Scientist: The target is a Nif11 domain-containing protein from an unclassified Neochlamydia, possibly just one domain of it. The site is mostly helical, a hydrophobic surface with charged residues alongside.

Target sequence: MLNEEEVNNVFNRLKEHPSLLESIRDLLDITEGVKGIEVADDAEFALIPEVRGLGKKCLEDWAKHQVNEQEAKTREMKLRQHSKKN

Starting 92-residue minibinder: NEEEIEEEILNVIAQLKASIARFVEEVLMKATEFIRKLREAKREGEGEEVFEEIKEEFKNALLELVAELLDAFDESRERIEELLEELEEAEQ

Predicted structure:
Amino acid sequence: MLNEEEVNNVFNRLKEHPSLLESIRDLLDITEGVKGIEVADDAEFALIPEVRGLGKKCLEDWAKHQVNEQEAKTREMKLRQHSKKN
Amino acid sequence: NEEEIEEEILNVIAQLKASIARFVEEVLMKATEFIRKLREAKREGEGEEVFEEIKEEFKNALLELVAELLDAFDESRERIEELLEELEEAEQ
């Protein structure tokens, strides 16, 4: 269980990752909005697909940008190696 | 040596992608458990205090998972920076 200081630290670290921070806030807002029992049942059908889609999309976009940039650097280096022709 | 460094960079990226996939899977599992507990609490006629405890449990589990993901992000970034420096030196 995280204490208040640990929670604050997580949110401070999340500031460096704005898309992820927004996704986490959205998830927490949904859970705080669950007040009625009927709302909880409706939330299951909407929450699970949207949580999977939103979180996954945000994380994949972040990772894709990092991977694409690193792969481009790696590919450029390999192209230089091939141009030497062994 | 350059080829080994490049391969290690790709391995770090693959490990990061796996960490992200695991994070998403674990959040989904916790969200599913959260919904199940809410439904059970309604079925048993529990009071508002029990529902607030269930919400707090999910919030805490989610933030713990986020902390683990951020650790993986930091570790991967640091390792890639080291490997890029090594690669630059190997090209000289």

Colleague: Every structure and outcome here is a computer prediction, with nothing measured in a lab. Mutations are always in the binder, and the residues they touch are the target's.

Scientist: Leu38 touches target Val34 and Ala40, and Leu63 touches Val7 and Phe11. How would a mutant carrying L38F and L63N fare?

Colleague: Likely worse than the start. Phe38 keeps only Val34 and Asn63 only Val7, so thinner hydrophobic packing may be responsible.

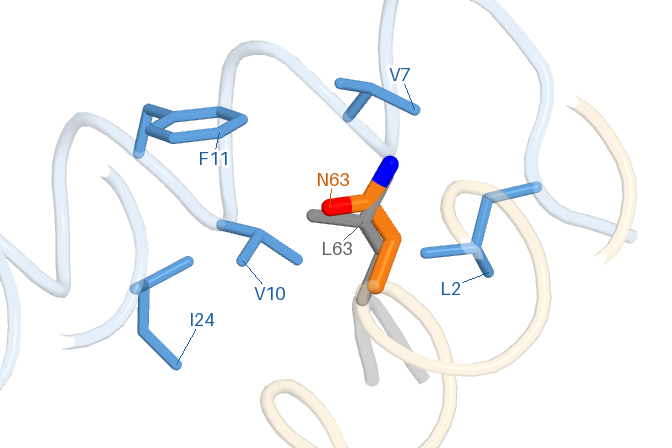
L63N near target Val7 and Phe11, with the old side chain gray, the new orange and target residues blue. The close-ups each come from a single predicted structure, whose polar contacts are dashed; the text goes by what most predictions agree on, which may be fewer bonds.

Scientist: Lys42 rests on target Ile37, and Leu70 on Arg13 and Leu14. With K42G and L70F, would the complex be more or less stable?

Colleague: More stable, by prediction, making this the current lead. Phe70 adds target His17 and Leu20 but loses a backbone hydrogen bond, while Gly42 only grazes Ile37. Either mutation could be responsible.

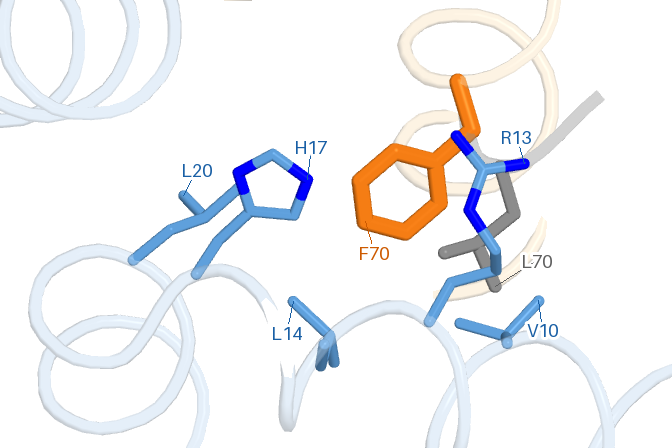
L70F among target Arg13, Leu14, His17 and Leu20.

Scientist: Ile20 touches target Gly55, Cys58 and Leu59, and Arg39 forms salt bridges with Asp41 and Glu44. Does the I20Q, R39H mutant bind more tightly than the current lead?

Colleague: No, predicted binding is weaker. Gln20 hydrogen-bonds to Leu59's backbone but leaves Gly55, and His39 manages only a hydrogen bond to Asp41. The lost charge pairing probably contributes.

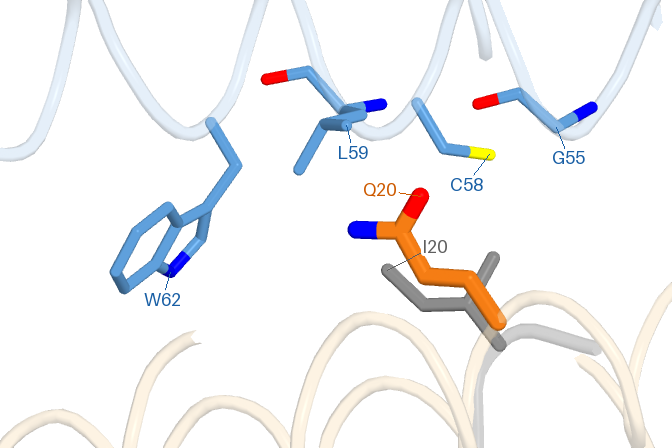
I20Q beside target Gly55, Cys58 and Leu59.

Scientist: Glu64 hydrogen-bonds to target Met1's backbone, and Phe73 touches His17 and Trp62. Is a mutant with L38Y, L63K, E64V and F73D tighter or looser?

Colleague: Far looser in the model. Tyr38 gains backbone hydrogen bonds and Asp73 pairs with target Arg13, but Val64 loses Met1. Placing charged Lys63 and Asp73 where hydrophobic side chains sat plausibly outweighs the gains.

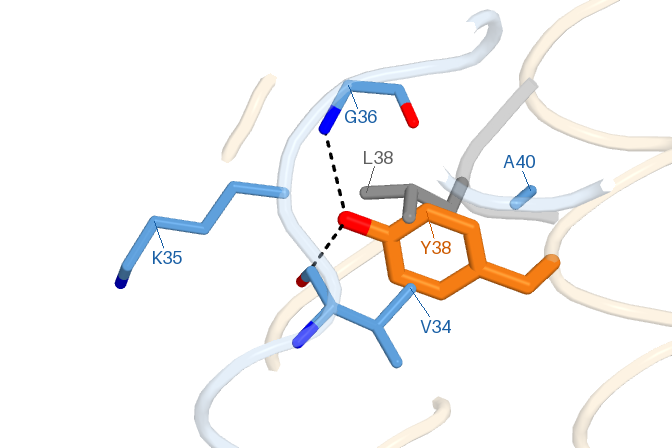
L38Y beside target Val34, Gly36 and Ala40.

Scientist: Binder Leu28 touches target Ile48 and Val51, and Lys55 hydrogen-bonds to the backbone of Glu32 and Val34. How do L28Y and K55L change binding?

Colleague: They sharply erode predicted binding. Tyr28 keeps its partners, Leu55 loses those bonds, and binder Phe34 and Leu38 shed contacts. The bulkier tyrosine may displace the first helix.

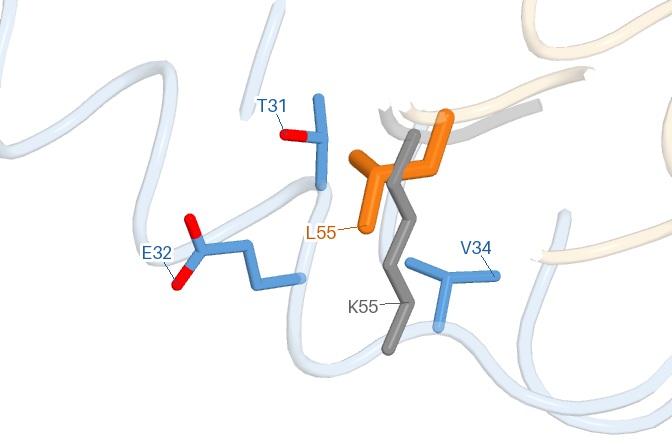
K55L beside target Thr31, Glu32 and Val34.

Scientist: Ile35 lies against target Ala43, Glu44 and Leu47, and Phe70 against the Leu14 patch. How would I35H with F70W fare?

Colleague: Likely far worse than the current lead. The binder cannot be placed reliably, so there are no contacts to explain why.

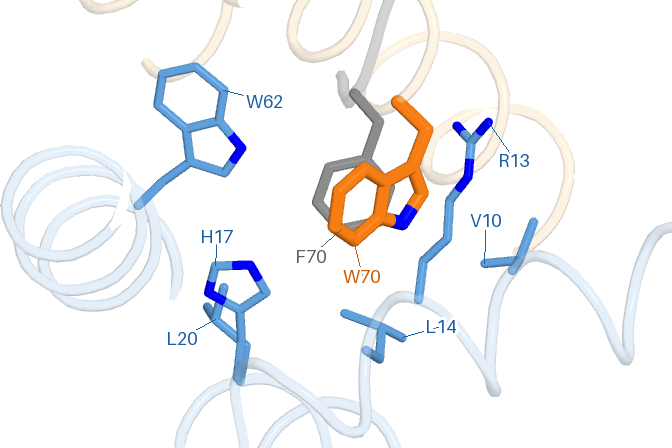
F70W near target Arg13, Leu14 and His17.

Scientist: Phe23 touches target Leu54 and Cys58, and Asp74 pairs with Arg13. Would I13M, F23V, R39K and D74A make the complex more or less stable?

Colleague: Less stable, as computed. Lys39 preserves both salt bridges and Met13 meets target Trp62, but Val23 loses steady contact and Ala74 cannot pair with Arg13. Those losses seem the likelier causes.

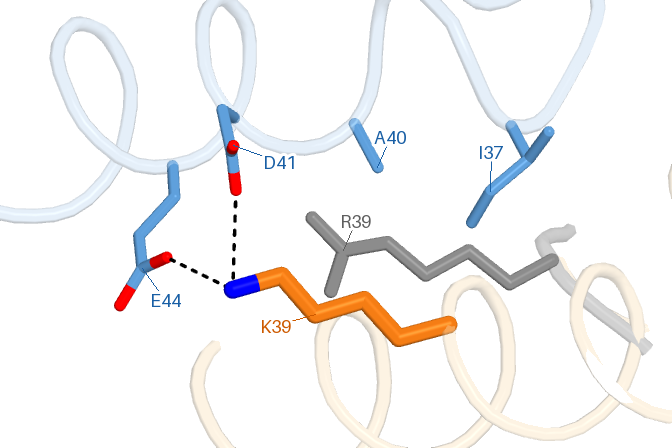
R39K near target Ile37, Asp41 and Glu44.

Scientist: Leu62 nestles against target Ile24, Leu27 and Leu28. Does a binder with L28Q, L62V, L63I and F73L hold more tightly?

Colleague: No, modelled binding is much weaker. Ile63 adds target Val10, but Gln28 loses Ile48, Val62 loses Leu27 and Leu73 only brushes Trp62. Several packing losses probably add up.

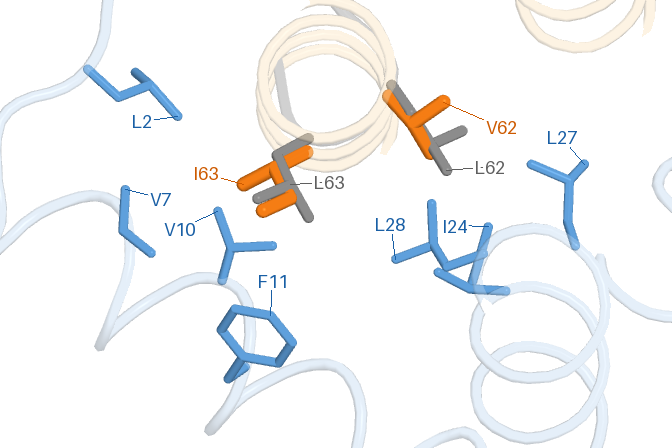
L63I and L62V near target Val7, Phe11, Ile24 and Leu27.

Scientist: Ile80 touches target Trp62, and Glu81 sits near the similarly charged Glu69. Is the A31G, R43M, I80A, E81I mutant tighter or looser?

Colleague: Much looser, by prediction. Ala80 and Ile81 make no lasting contact, while Gly31 and Met43 remain marginal. Uncovering Trp62 could hurt, as could glycine's tendency to destabilize helices.

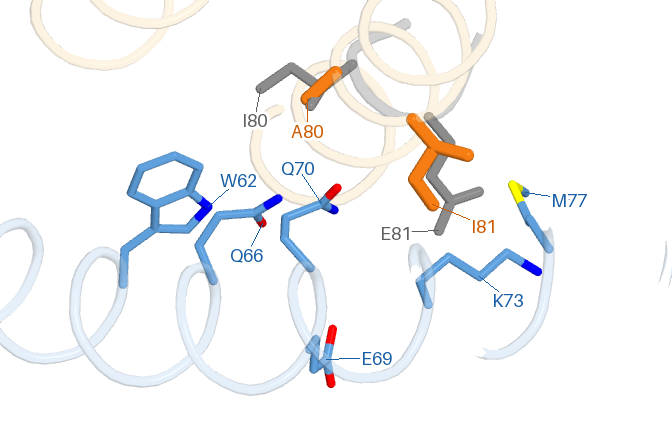
E81I and I80A near target Trp62, Gln66 and Glu69.

Scientist: Ile35 touches target Leu47, Phe51 touches Gly36, and Arg77 skims Gln66 and Glu69. What do I35L, F51Y, R77S and E81N do?

Colleague: They boost predicted binding, and all join the current lead. Leu35 and Tyr51 keep the same partners, while Ser77 hydrogen-bonds to target Trp62 and Gln66, and Asn81 to Gln66 and Gln70. Those bonds and reduced repulsion from Glu69 may explain it.

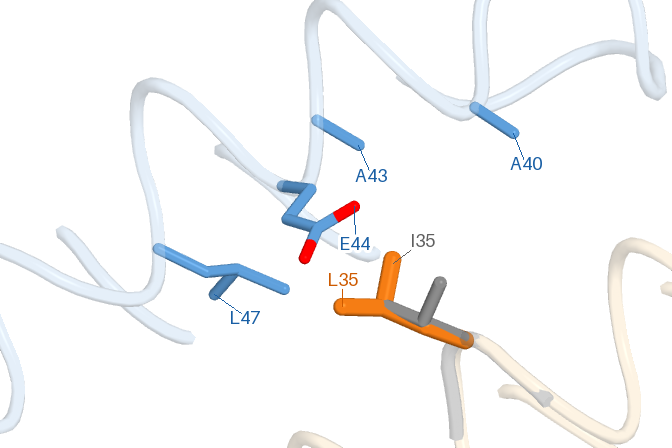
I35L beside target Ala43, Glu44 and Leu47.

Scientist: Thr32 has no stable contact, and Lys55, besides its backbone bonds, sits near positively charged target Lys35. How would T32Q, L38I, K55A and F73M fare?

Colleague: Likely better, so this becomes the current lead. Gln32 grazes target Ile48, Ile38 keeps Val34, Ala55 keeps Glu32, and Met73 keeps Cys58 and Trp62. Several contacts disappear, but reduced repulsion and a new hydrogen bond from binder Tyr51 to target Ile37's backbone may compensate.

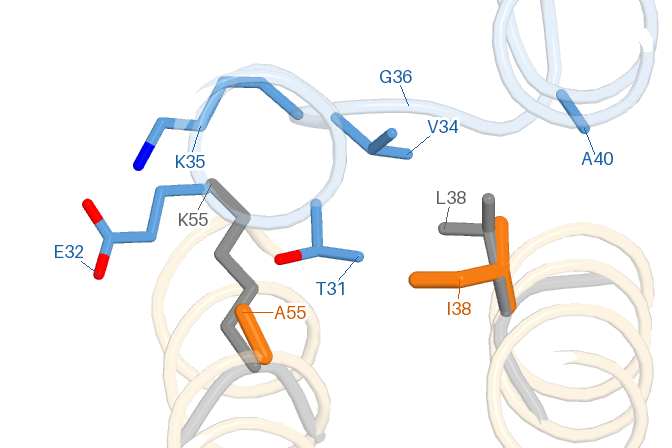
K55A and L38I near target Glu32, Val34 and Lys35.

Scientist: Arg39 still pairs with target Asp41 and Glu44, and Leu62 covers the Ile24 patch. Would I38A, R39E, L62N and S77F stabilize or destabilize the complex?

Colleague: It is predicted to be far less stable. Phe77 swaps hydrogen bonds for packing, while Ala38, Glu39 and Asn62 hardly reach the target. An acid facing acids and an amide facing hydrophobic residues both look unfavorable.

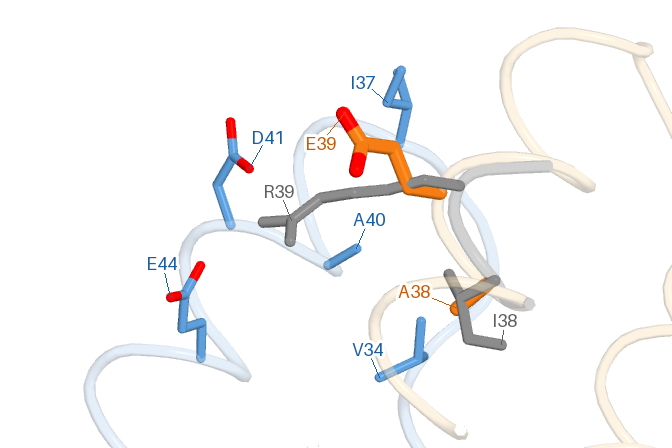
R39E and I38A near target Val34, Asp41 and Glu44.

Scientist: Val27 touches target Val51 and Leu54, and Ala55 touches Glu32. Does the V27N, L28W, A55F, L63I mutant bind more tightly?

Colleague: No, computed binding is weaker. Trp28, Phe55 and Ile63 all gain partners, while Asn27 loses Val51. Polarity at 27 or crowding by the rings might offset the extra contact.

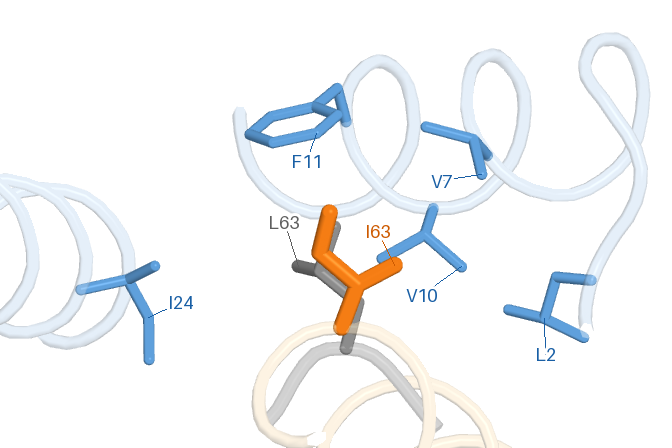
L63I beside target Val7, Val10 and Phe11.

Scientist: Ala31 touches target Leu47, and Phe70 now touches Arg13, Leu14 and His17. Is A31V with F70L tighter or looser?

Colleague: Neither; predicted affinity roughly matches the current lead, which stays. Val31 keeps Leu47. Leu70 loses His17 but regains its backbone bond to Arg13, which also pairs with binder Asp71, perhaps an even trade.

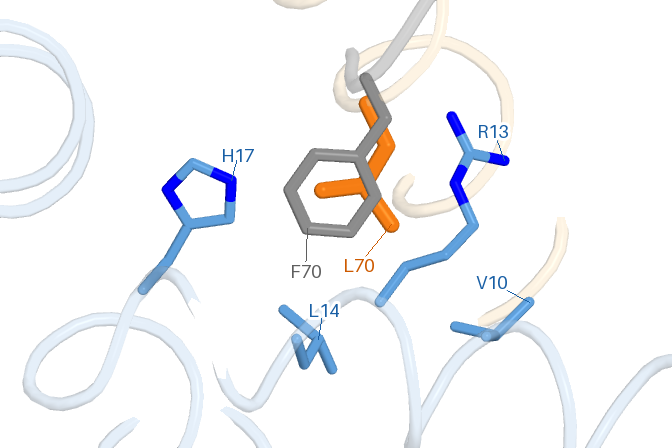
F70L beside target Arg13, Leu14 and His17.

Scientist: Val24 touches target Val51 and Leu54, and Phe58 touches Thr31. How do V24F, L28W, F58M and F70L change binding?

Colleague: They erode it in the model. Phe24 loses Leu54, while Trp28 and Met58 keep their partners. Since Leu70 is tolerated elsewhere, suspicion falls on the other mutations, perhaps two large rings crowding Val51.

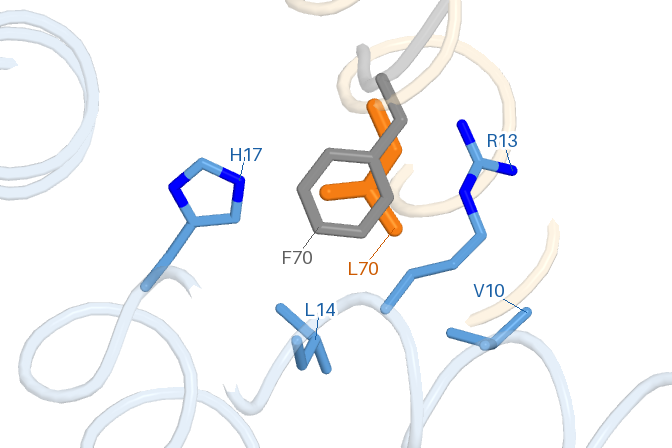
F70L near target Val10, Arg13 and Leu14.

Scientist: Leu62 covers target Ile24, Leu27 and Leu28, and Leu84 touches Gln70. How would L62Y with L84H fare?

Colleague: Likely worse. Tyr62 keeps its partners, but His84 scarcely reaches Gln70, and binder Asn81 loses its bond there. Either that loosening or tyrosine's bulk could be responsible.

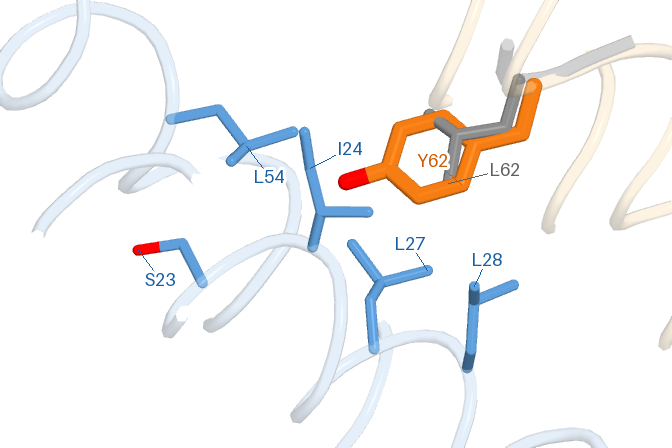
L62Y among target Ile24, Leu27 and Leu28.

Scientist: Leu16 and Met73 touch target Trp62, and Asn81 bonds to Gln66 and Gln70. With L16I, F70L, M73F and N81S, is the complex more or less stable?

Colleague: About equally stable, as predicted, so the current lead stays. Ile16 keeps Trp62, Leu70 and Phe73 both touch target His17, and Ser81 bonds to Lys73 instead. These swaps apparently preserve enough of the chemistry.

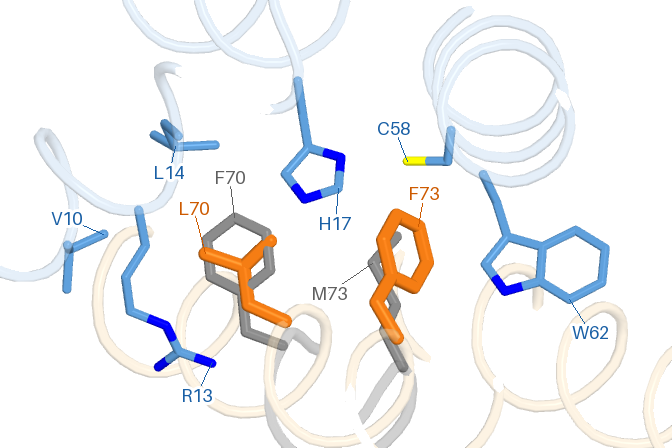
F70L and M73F near target His17, Cys58 and Trp62.

Scientist: Phe34 spans target Thr31, Val34 and Leu47, and Asn60 touches Met1. Does the F34M, N60F mutant bind more tightly?

Colleague: No, binding is expected to weaken. Phe60 adds target Val7, but Met34 retains only Thr31, suggesting that the ring at 34 usefully bridges separate parts of the site.

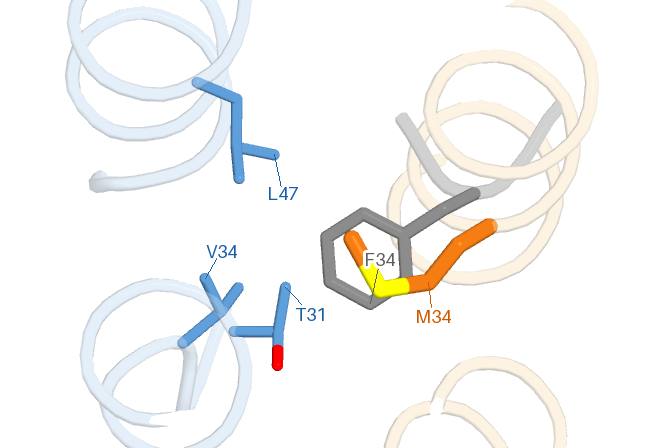
F34M beside target Thr31, Val34 and Leu47.

Scientist: Which design is best overall?

Colleague: The one combining K42G and L70F, then I35L, F51Y, R77S and E81N, then T32Q, L38I, K55A and F73M. It is predicted to bind far better than the start, with a confidently modelled interface.

Its sequence: NEEEIEEEILNVIAQLKASIARFVEEVLMKAQEFLRKIREAGREGEGEEVYEEIAEEFKNALLELVAELFDAMDESSERINELLEELEEAEQ

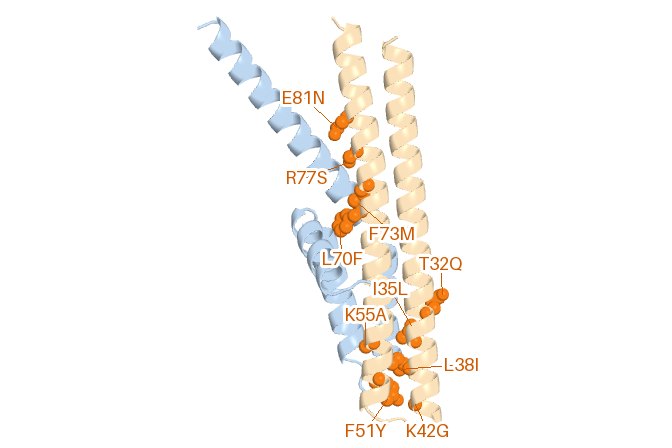
The final complex, with the target pale blue, the binder pale orange and side chains that differ from the start as orange spheres.

Scientist: What does this target want from a binder?

Colleague: The mutations come in groups, so individual preferences are inferences. The predictions favor a broad hydrophobic face. On the binder's first helix, Ile20, Phe23, Val24, Val27, Leu28, Phe34 and Leu35 cover the target surface around Leu47, Val51 and Leu59. On the second, Leu62 and Leu63 cover the target's Ile24 and Phe11 patches, phenylalanine or leucine at 70 meets Leu14, and Ile80 joins methionine or phenylalanine at 73 against Trp62.

Around that face, they favor a positive residue at 39 for target Asp41 and Glu44, Asp74 for Arg13, a small neutral residue at 55, and neutral hydrogen bonders at 77 and 81 near Gln66. They disfavor polar or charged replacements in the hydrophobic face, an acid at 39, shorter side chains at 23, 62 or 80, and large rings at 24, 28, 38 or 62.